# A nanobody against a Chloroflexota universal stress protein

This site asks a binder to cover greasy side chains while satisfying the polar groups around them. The target, a universal stress protein from Chloroflexota, presents a helix running from hydrophobic Ile and Ala to Asn, Ser and Lys, beside a loop with exposed backbone.

Target sequence: MSKYTIVVPVMGDETDEHAINLAKLMAQQNKGQVFVFHVIEVGRQLPLDADLTPDFNIGDAILNSVESQAKKSNLRVEAELLQAREAGLAIIQEAVDRDASLIVMSSEYKRAHGSFTLGYTVPYVLENAHCPVLLYRNEK

Starting nanobody: QVQLVESGGGLVRTGGSLRLSCAASGSFSSIQLVKWYRQAPGLQREWIATIVDDRYIKYASSVEGRFTGSRENEETVYLYLNNLEPEDTAVYYCEVIDGSSADDYWGQGTQVTVSS

Co-folded model of the target and the binder:
């Protein structure tokens, strides 16, 4: 019997708290499990497996912060650090690899001249995900 | 036992600057990550910055361009508050993540008051 699986890409900013809170609600309702991950983007001028020790240390700090928040909310998460050329593609692949039932993302964007932007990663995931995507959009 | 102390608050005029510090001591191994928050009376606590090191620092839009975070060493992080306005009046808190345990700690806060 497959388990309801939620994947949560995290960034190390305030949006992570919103994403984790939503993942908790969905996991509780569906008796699901939660995987969090952070993507280190590797520039194309570097090998994909380049030694990125400083970036790894930053990613580890981000994941430790998210795990601390989850523990305070009584949510068990599994955390993973990924290296990839593009974050959006890595998120999609991780969701496929884990047979995710839901991707939970959080984003902030700023309204400029009557319009707004979500950057590249969120639109890419929304267009390419094989499963539902829940986006918490927080306006700055 | 771990002790976390914010300092550097005070009274300053509009347009002034302050330097806040967040310092850990005791059986604390090292600061892995610091989050800064502020809270004015009767308002919700507002996240304002996350600092890992000089290459990973994020700011809330309300303070971006005016506040600057920096890491002094494994036990101390600074937040420079520039071009202060009366709206910045609040108690400022830091939350730190211990590098060895992934536990977090909070200080008691430091008051910043900006007069016109």
């Amino acid at each position: 019997m497959s388990k309801y699986t939620i994947v949560v890409p995290v960034m190390g900013d305030e949006t992570d708290e919103h994403a984790i809170n939503l993942a908790k609600l969905m996991a509780q309702q569906n008796k699901g499990q939660v995987f969090v991950f952070h993507v280190i983007e590797v520039g194309r001028q570097l090998p994909l497996d380049a030694d990125l020790t400083p970036d790894f240390n930053i990613g580890d700090a981000i994941l430790n912060s998210v795990e601390s928040q989850a523990k305070k909310s009584n949510l068990r998460v599994e955390a993973e650090l990924l290296q990839a050329r593009e974050a959006g593609l890595a998120i999609i692949q991780e969701a496929v690899d884990r047979d995710a039932s839901l991707i939970v993302m959080s984003s902030e964007y700023k309204r400029a001249h009557g319009s707004f932007t979500l950057g590249y990663t969120v639109p890419y995931v929304l267009e390419n995900a094989h499963c539902p995507v829940l986006l918490y959009r927080n306006e700055k | 036992q771990v002790q976390l102390v914010e300092s550097g608050g005070g009274l300053v005029r509009t347009g002034g600057s302050l330097r806040l510090s967040c310092a850990a001591s005791g059986s604390f191994s090292s600061i892995q990550l610091v989050k800064w928050y502020r809270q004015a009376p009767g308002l919700q606590r507002e996240w304002i910055a996350t600092i890992v090191d000089d290459r990973y620092i994020k700011y809330a839009s309300s303070v971006e361009g005016r506040f600057t975070g920096s890491r002094e060493n494994e036990e101390t992080v600074y937040l420079y508050l520039n071009n202060l306005e009366p709206e910045d009046t609040a108690v400022y808190y830091c939350e730190v993540i211990d590098g060895s345990s992934a536990d977090d700690y909070w200080g008691q806060g430091t008051q910043v008051t900006v007069s016109s």

All structures and outcomes here are computed, and none is measured. Numbering is sequential along each chain, with no antibody scheme applied. Substitutions are always in the nanobody, and each mutant is compared with the template, the best design so far.

## 1. Y56D, A102M, D104G

In CDR2, Tyr56 lies against the target's Ile58 and Ile62 and hydrogen-bonds to its Met11 backbone. In CDR3, Ala102 touches target Asn64, while Asp104 hydrogen-bonds to Ser68 and forms a salt bridge with Lys72.

Predicted affinity falls sharply, and the template stays. No reliable pose emerges. A carboxylate beside two isoleucines is a plausible cause, but the substitutions cannot be separated.

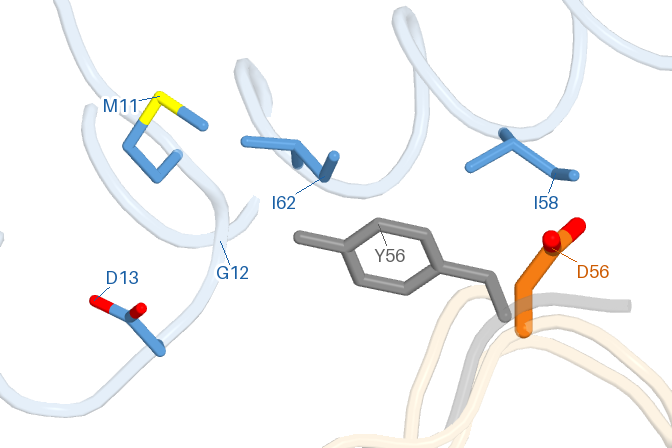
Y56D laid onto the template's pose near Met11, Ile58 and Ile62, with the old side chain gray, the new one orange and target residues blue. Throughout, dashed lines are the polar contacts of just the one model drawn; some don't hold up in repeat predictions, and the text doesn't count them.

## 2. Y56F

This substitution removes only the hydroxyl from Tyr56, which contacts the target's Met11 backbone, Ile58 and Ile62.

Predicted affinity rises, and the mutant becomes the template. Phe56 loses the hydrogen bond, keeps both isoleucines and adds target Gly12. Elsewhere, the binder's Asp103 gains a salt bridge to Lys71. The ring's hydrophobic contact probably matters more than the hydroxyl.

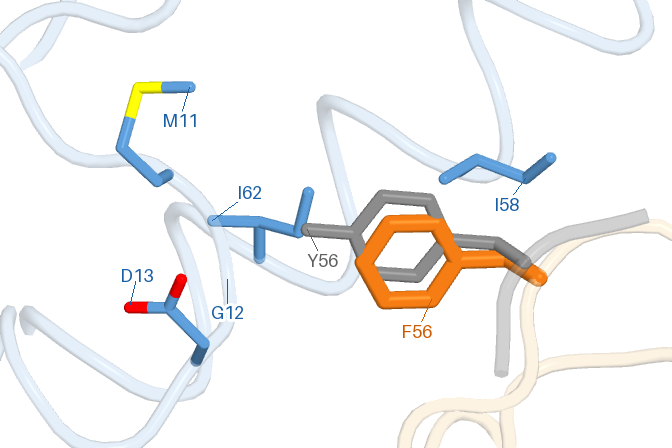
Y56F beside target Met11, Gly12, Ile58 and Ile62.

## 3. T50F, F56L

Thr50 grazes the target's Gly12, and Phe56 covers Gly12, Ile58 and Ile62.

The mutant is set aside after a large fall in predicted affinity. Its placement is uncertain. Leucine may fill the patch less well than a flat ring, or Phe50 may crowd the loop.

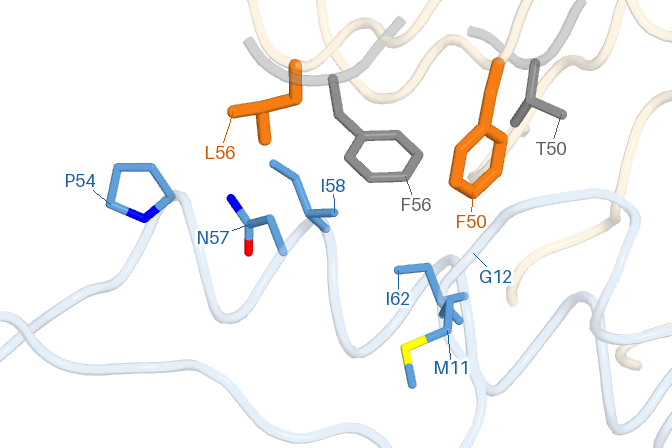
F56L and T50F near target Met11, Gly12, Ile58 and Ile62.

## 4. T50S, R55K, K58N

The binder's Thr50 and Lys58 only brush target Gly12. Arg55 rests on target Pro54 and Ile58 and pairs with Asp55.

Predicted affinity falls steeply, leaving the template unchanged. Without a dependable pose, the contacts cannot explain why such mild substitutions cost so much.

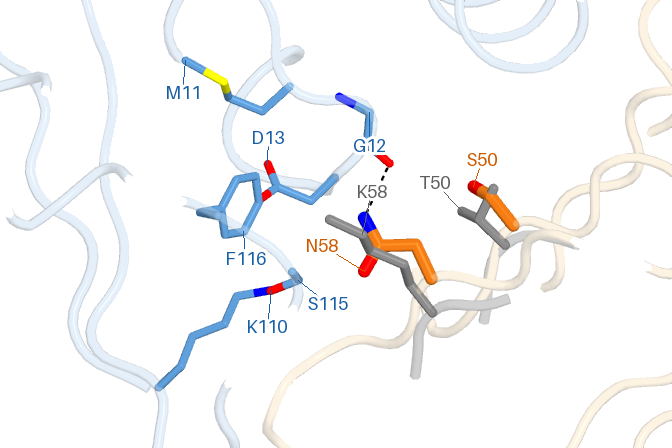
K58N and T50S near target Met11, Gly12 and Asp13.

## 5. F56K, I97Y

Phe56 sits on the target's Gly12, Ile58 and Ile62, and Ile97 meets its Asn64 and Ser65.

A large fall in predicted affinity rules this pair out. The complex is not modelled with confidence. Lysine would bring charge to a hydrophobic patch, and tyrosine may be too bulky against the helix.

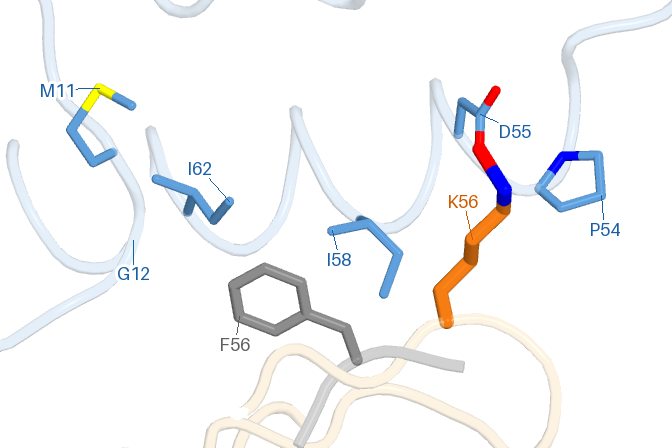
F56K near target Gly12, Ile58 and Ile62.

## 6. D104T

Asp104 hydrogen-bonds to target Ser68 and forms a salt bridge with Lys72.

Predicted affinity holds about level, and the template is kept. Thr104 makes only glancing contact with either residue. The binder also loses Gln32's packing against Asn64 and Asp103's bridge to Lys71. These salt bridges seem to contribute little, perhaps because water competes for exposed charges.

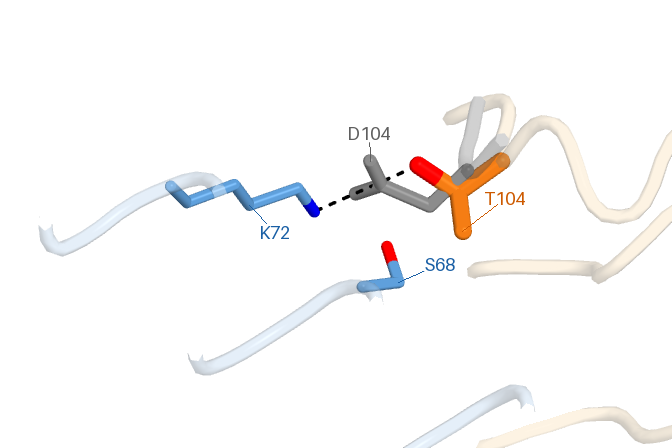
D104T beside target Ser68 and Lys72.

## 7. I97M, S101V, D104G

Ile97 touches target Asn64 and Ser65, Ser101 has no lasting partner, and Asp104 engages Ser68 and Lys72.

Predicted affinity falls far below the template's, so nothing carries forward. No trustworthy pose results. Lost charge alone is an unlikely explanation, given Thr104, but glycine could loosen CDR3 or the other substitutions could distort it.

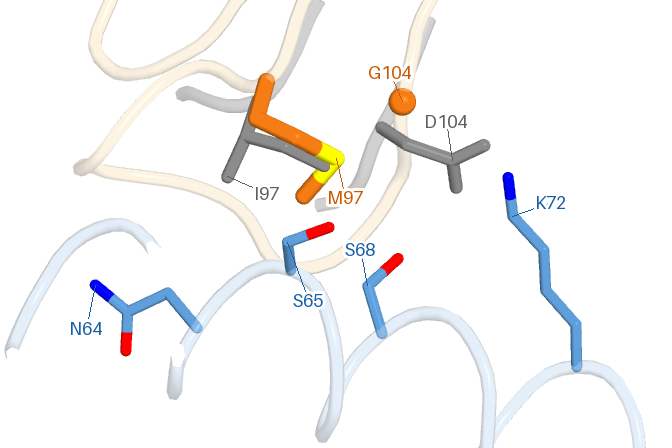
I97M and D104G near target Asn64, Ser65, Ser68 and Lys72.

## 8. F28I, D54E, D104S

The binder's Phe28 and Asp54 make no consistent target contact, while Asp104 again meets Ser68 and Lys72.

With predicted affinity rising, all three substitutions enter the template. Ser104 hydrogen-bonds to both Ser68 and Lys72, while Ile28 and Glu54 stay off the target. Gln32's packing on Asn64 and Asp103's bridge to Lys71 disappear. A small hydroxyl may suit this polar stretch, though serine cannot take sole credit.

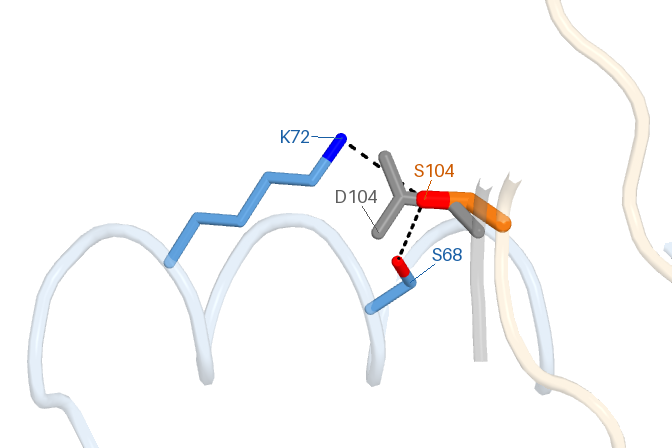
D104S beside target Ser68 and Lys72.

## 9. R55S, E95P

Arg55 leans on target Pro54 and pairs with Asp55. Glu95 forms a salt bridge with Lys72.

Predicted affinity falls heavily, and the template stands. Ser55 just reaches target Ile58, and Pro95 has no stable contact. Both salt bridges go, but lost packing at Pro54, or proline disturbing the strand entering CDR3, could matter more.

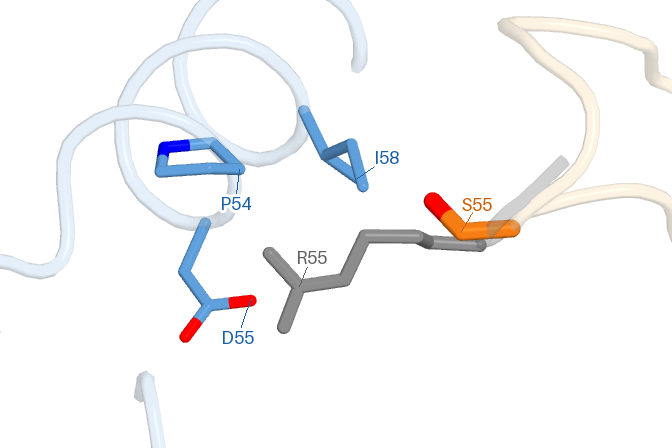
R55S near target Pro54, Asp55 and Ile58.

## 10. L33F, F56Y

Leu33 in CDR1 fits against target Ala61 and Ser65, and Phe56 against Gly12, Ile58 and Ile62.

The pair is dropped, as predicted affinity falls a long way. The docking is unresolved. Since the starting design accommodates Tyr56, suspicion rests on Phe33, which may be too large so close to the helix.

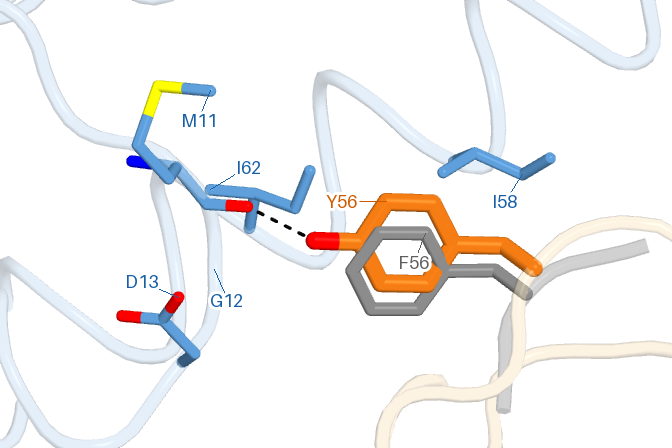
F56Y near target Met11, Gly12, Ile58 and Ile62.

## 11. T50Y, F56Y

Thr50 skims target Gly12, which Phe56 contacts along with Ile58 and Ile62.

Predicted affinity is essentially unchanged, so the template remains. Tyr50 lies on target Gly12 and Asp13. Tyr56 keeps the ring's contacts and hydrogen-bonds to the Met11 and Gly12 backbone. Asp103 regains Lys71, but Leu33 loses Ser65 and Arg55 loses its packing on Pro54. Gains and losses may cancel. Room for a ring at position 50 also points toward Leu56 as the problem in mutant 3.

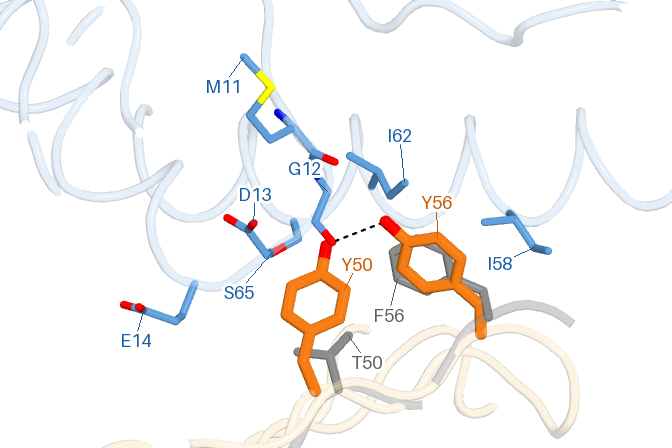
F56Y and T50Y near target Met11, Gly12, Asp13, Ile58 and Ile62.

## 12. T50P

Thr50, on the strand leading into CDR2, has only a faint contact with target Gly12.

Predicted affinity falls drastically, and threonine stays. No credible pose is found. With so little contact to lose, the likely cause is proline's constrained backbone and missing amide hydrogen disrupting the strand.

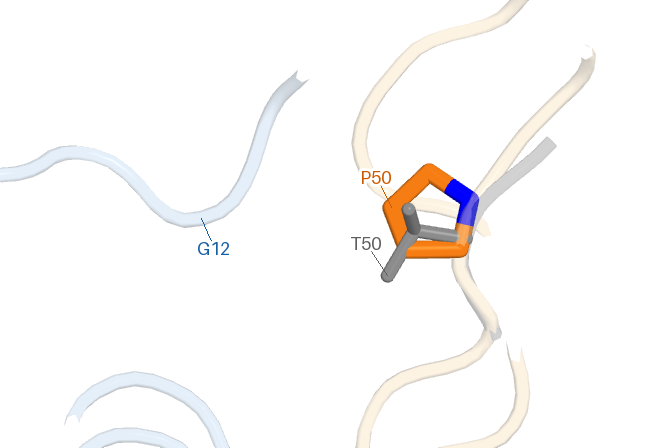
T50P laid onto the template's pose beside target Gly12.

## 13. E95D, I97V

Glu95 pairs with target Lys72, and Ile97 touches Ser65. Each substitution removes one carbon.

Predicted affinity rises, making this the new template. Asp95 scarcely reaches Lys72, while Val97 keeps Ser65. Elsewhere, the binder's Leu33 gains Ile62, Lys35 hydrogen-bonds to Gln69, and framework Arg45 pairs with Glu17. The shorter side chains may let the nanobody settle closer, though neither is tested alone.

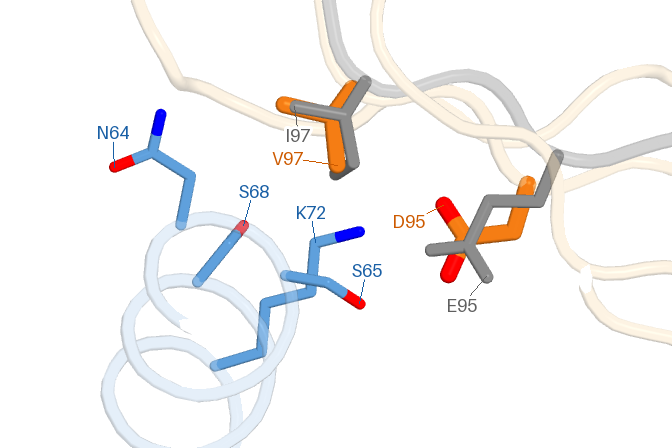
I97V and E95D near target Asn64, Ser65, Ser68 and Lys72.

## 14. F56W, A102L

Phe56 covers target Gly12, Ile58 and Ile62, and Ala102 touches Asn64.

The fall in predicted affinity is large, and neither substitution is kept. Trp56 holds the isoleucines but loses Gly12. Leu102 contacts Asn64 and Glu67, with a backbone hydrogen bond to Ser68, which Val97 also touches. The contacts just gained with Ile62, Gln69 and Glu17 all vanish, suggesting that added bulk shifts the binder.

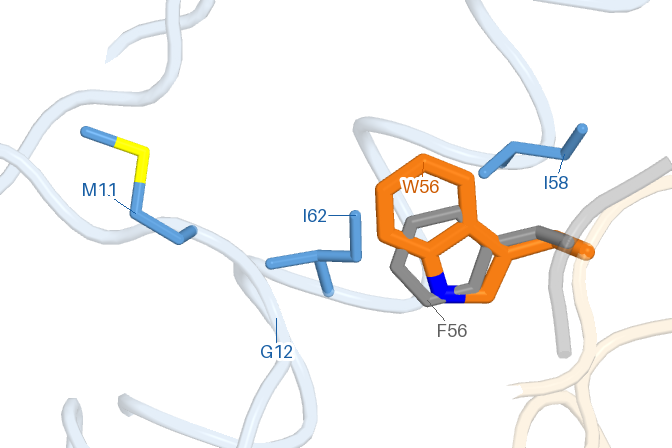
F56W near target Met11, Gly12, Ile58 and Ile62.

## 15. F56W

Here tryptophan alone replaces Phe56 over target Gly12, Ile58 and Ile62.

Predicted affinity falls, though less severely, and phenylalanine is retained. Trp56 touches the same residues, but the binder's Lys35 loses Gln69. The larger ring probably nudges the interface, and Leu102 appears to have deepened the previous loss.

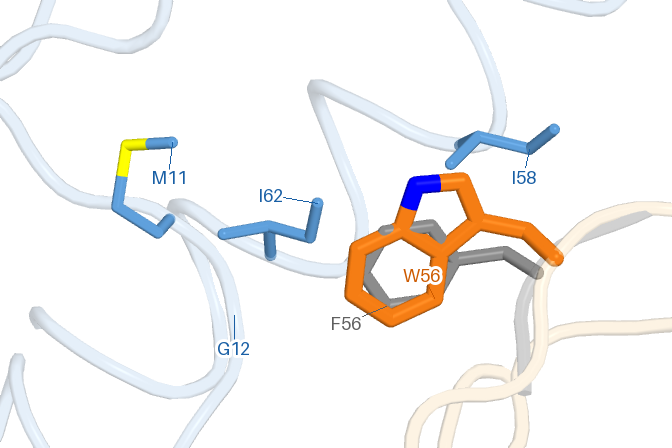
F56W on its own beside target Met11, Gly12, Ile58 and Ile62.

## The final design

The best design is mutant 13, carrying F28I, D54E, Y56F, E95D, I97V and D104S. Its interface is modelled confidently, and its predicted affinity is far above that of the start.

Final nanobody: QVQLVESGGGLVRTGGSLRLSCAASGSISSIQLVKWYRQAPGLQREWIATIVDERFIKYASSVEGRFTGSRENEETVYLYLNNLEPEDTAVYYCDVVDGSSADSYWGQGTQVTVSS

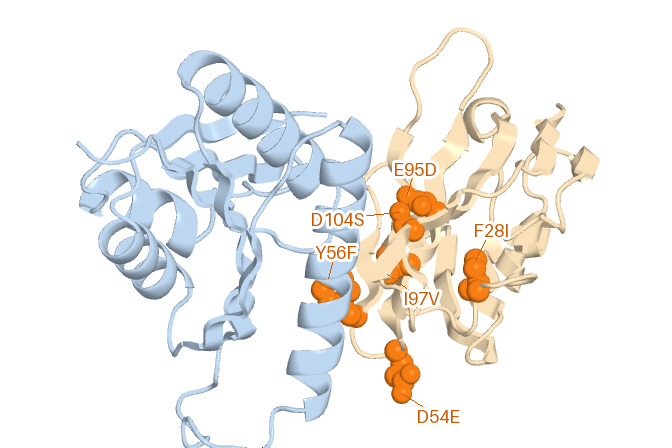
The final complex, with the target pale blue, the binder pale orange and side chains that differ from the start as orange spheres.

## What this target wants

The predictions favor a hydrophobic center, with the binder's Phe56 over target Gly12, Ile58 and Ile62, flanked by Leu33 and Val52 around Ala61. At position 56, phenylalanine outperforms tyrosine and tryptophan. Aspartate, lysine and leucine appear there only in poorly scoring combinations.

Along the helix, they favor compact side chains: Asp95, Val97 at Ser65, Ala102 at Asn64, and Ser104 hydrogen-bonding to Ser68 and Lys72. Salt bridges to Lys72 appear dispensable. Polar contacts complete the modelled rim, with the binder's Gln32 at Asp60 and Asn64, Lys35 at Ser65 and Gln69, Arg45 at Glu17, Lys58 at Asp13, and Asp103 at Lys71.

The clearest things to avoid are proline at binder position 50 and tryptophan at 56. Evidence from combined substitutions also argues, less firmly, against extra bulk at 33, 97 or 102, proline at 95, glycine at 104, and replacing Arg55.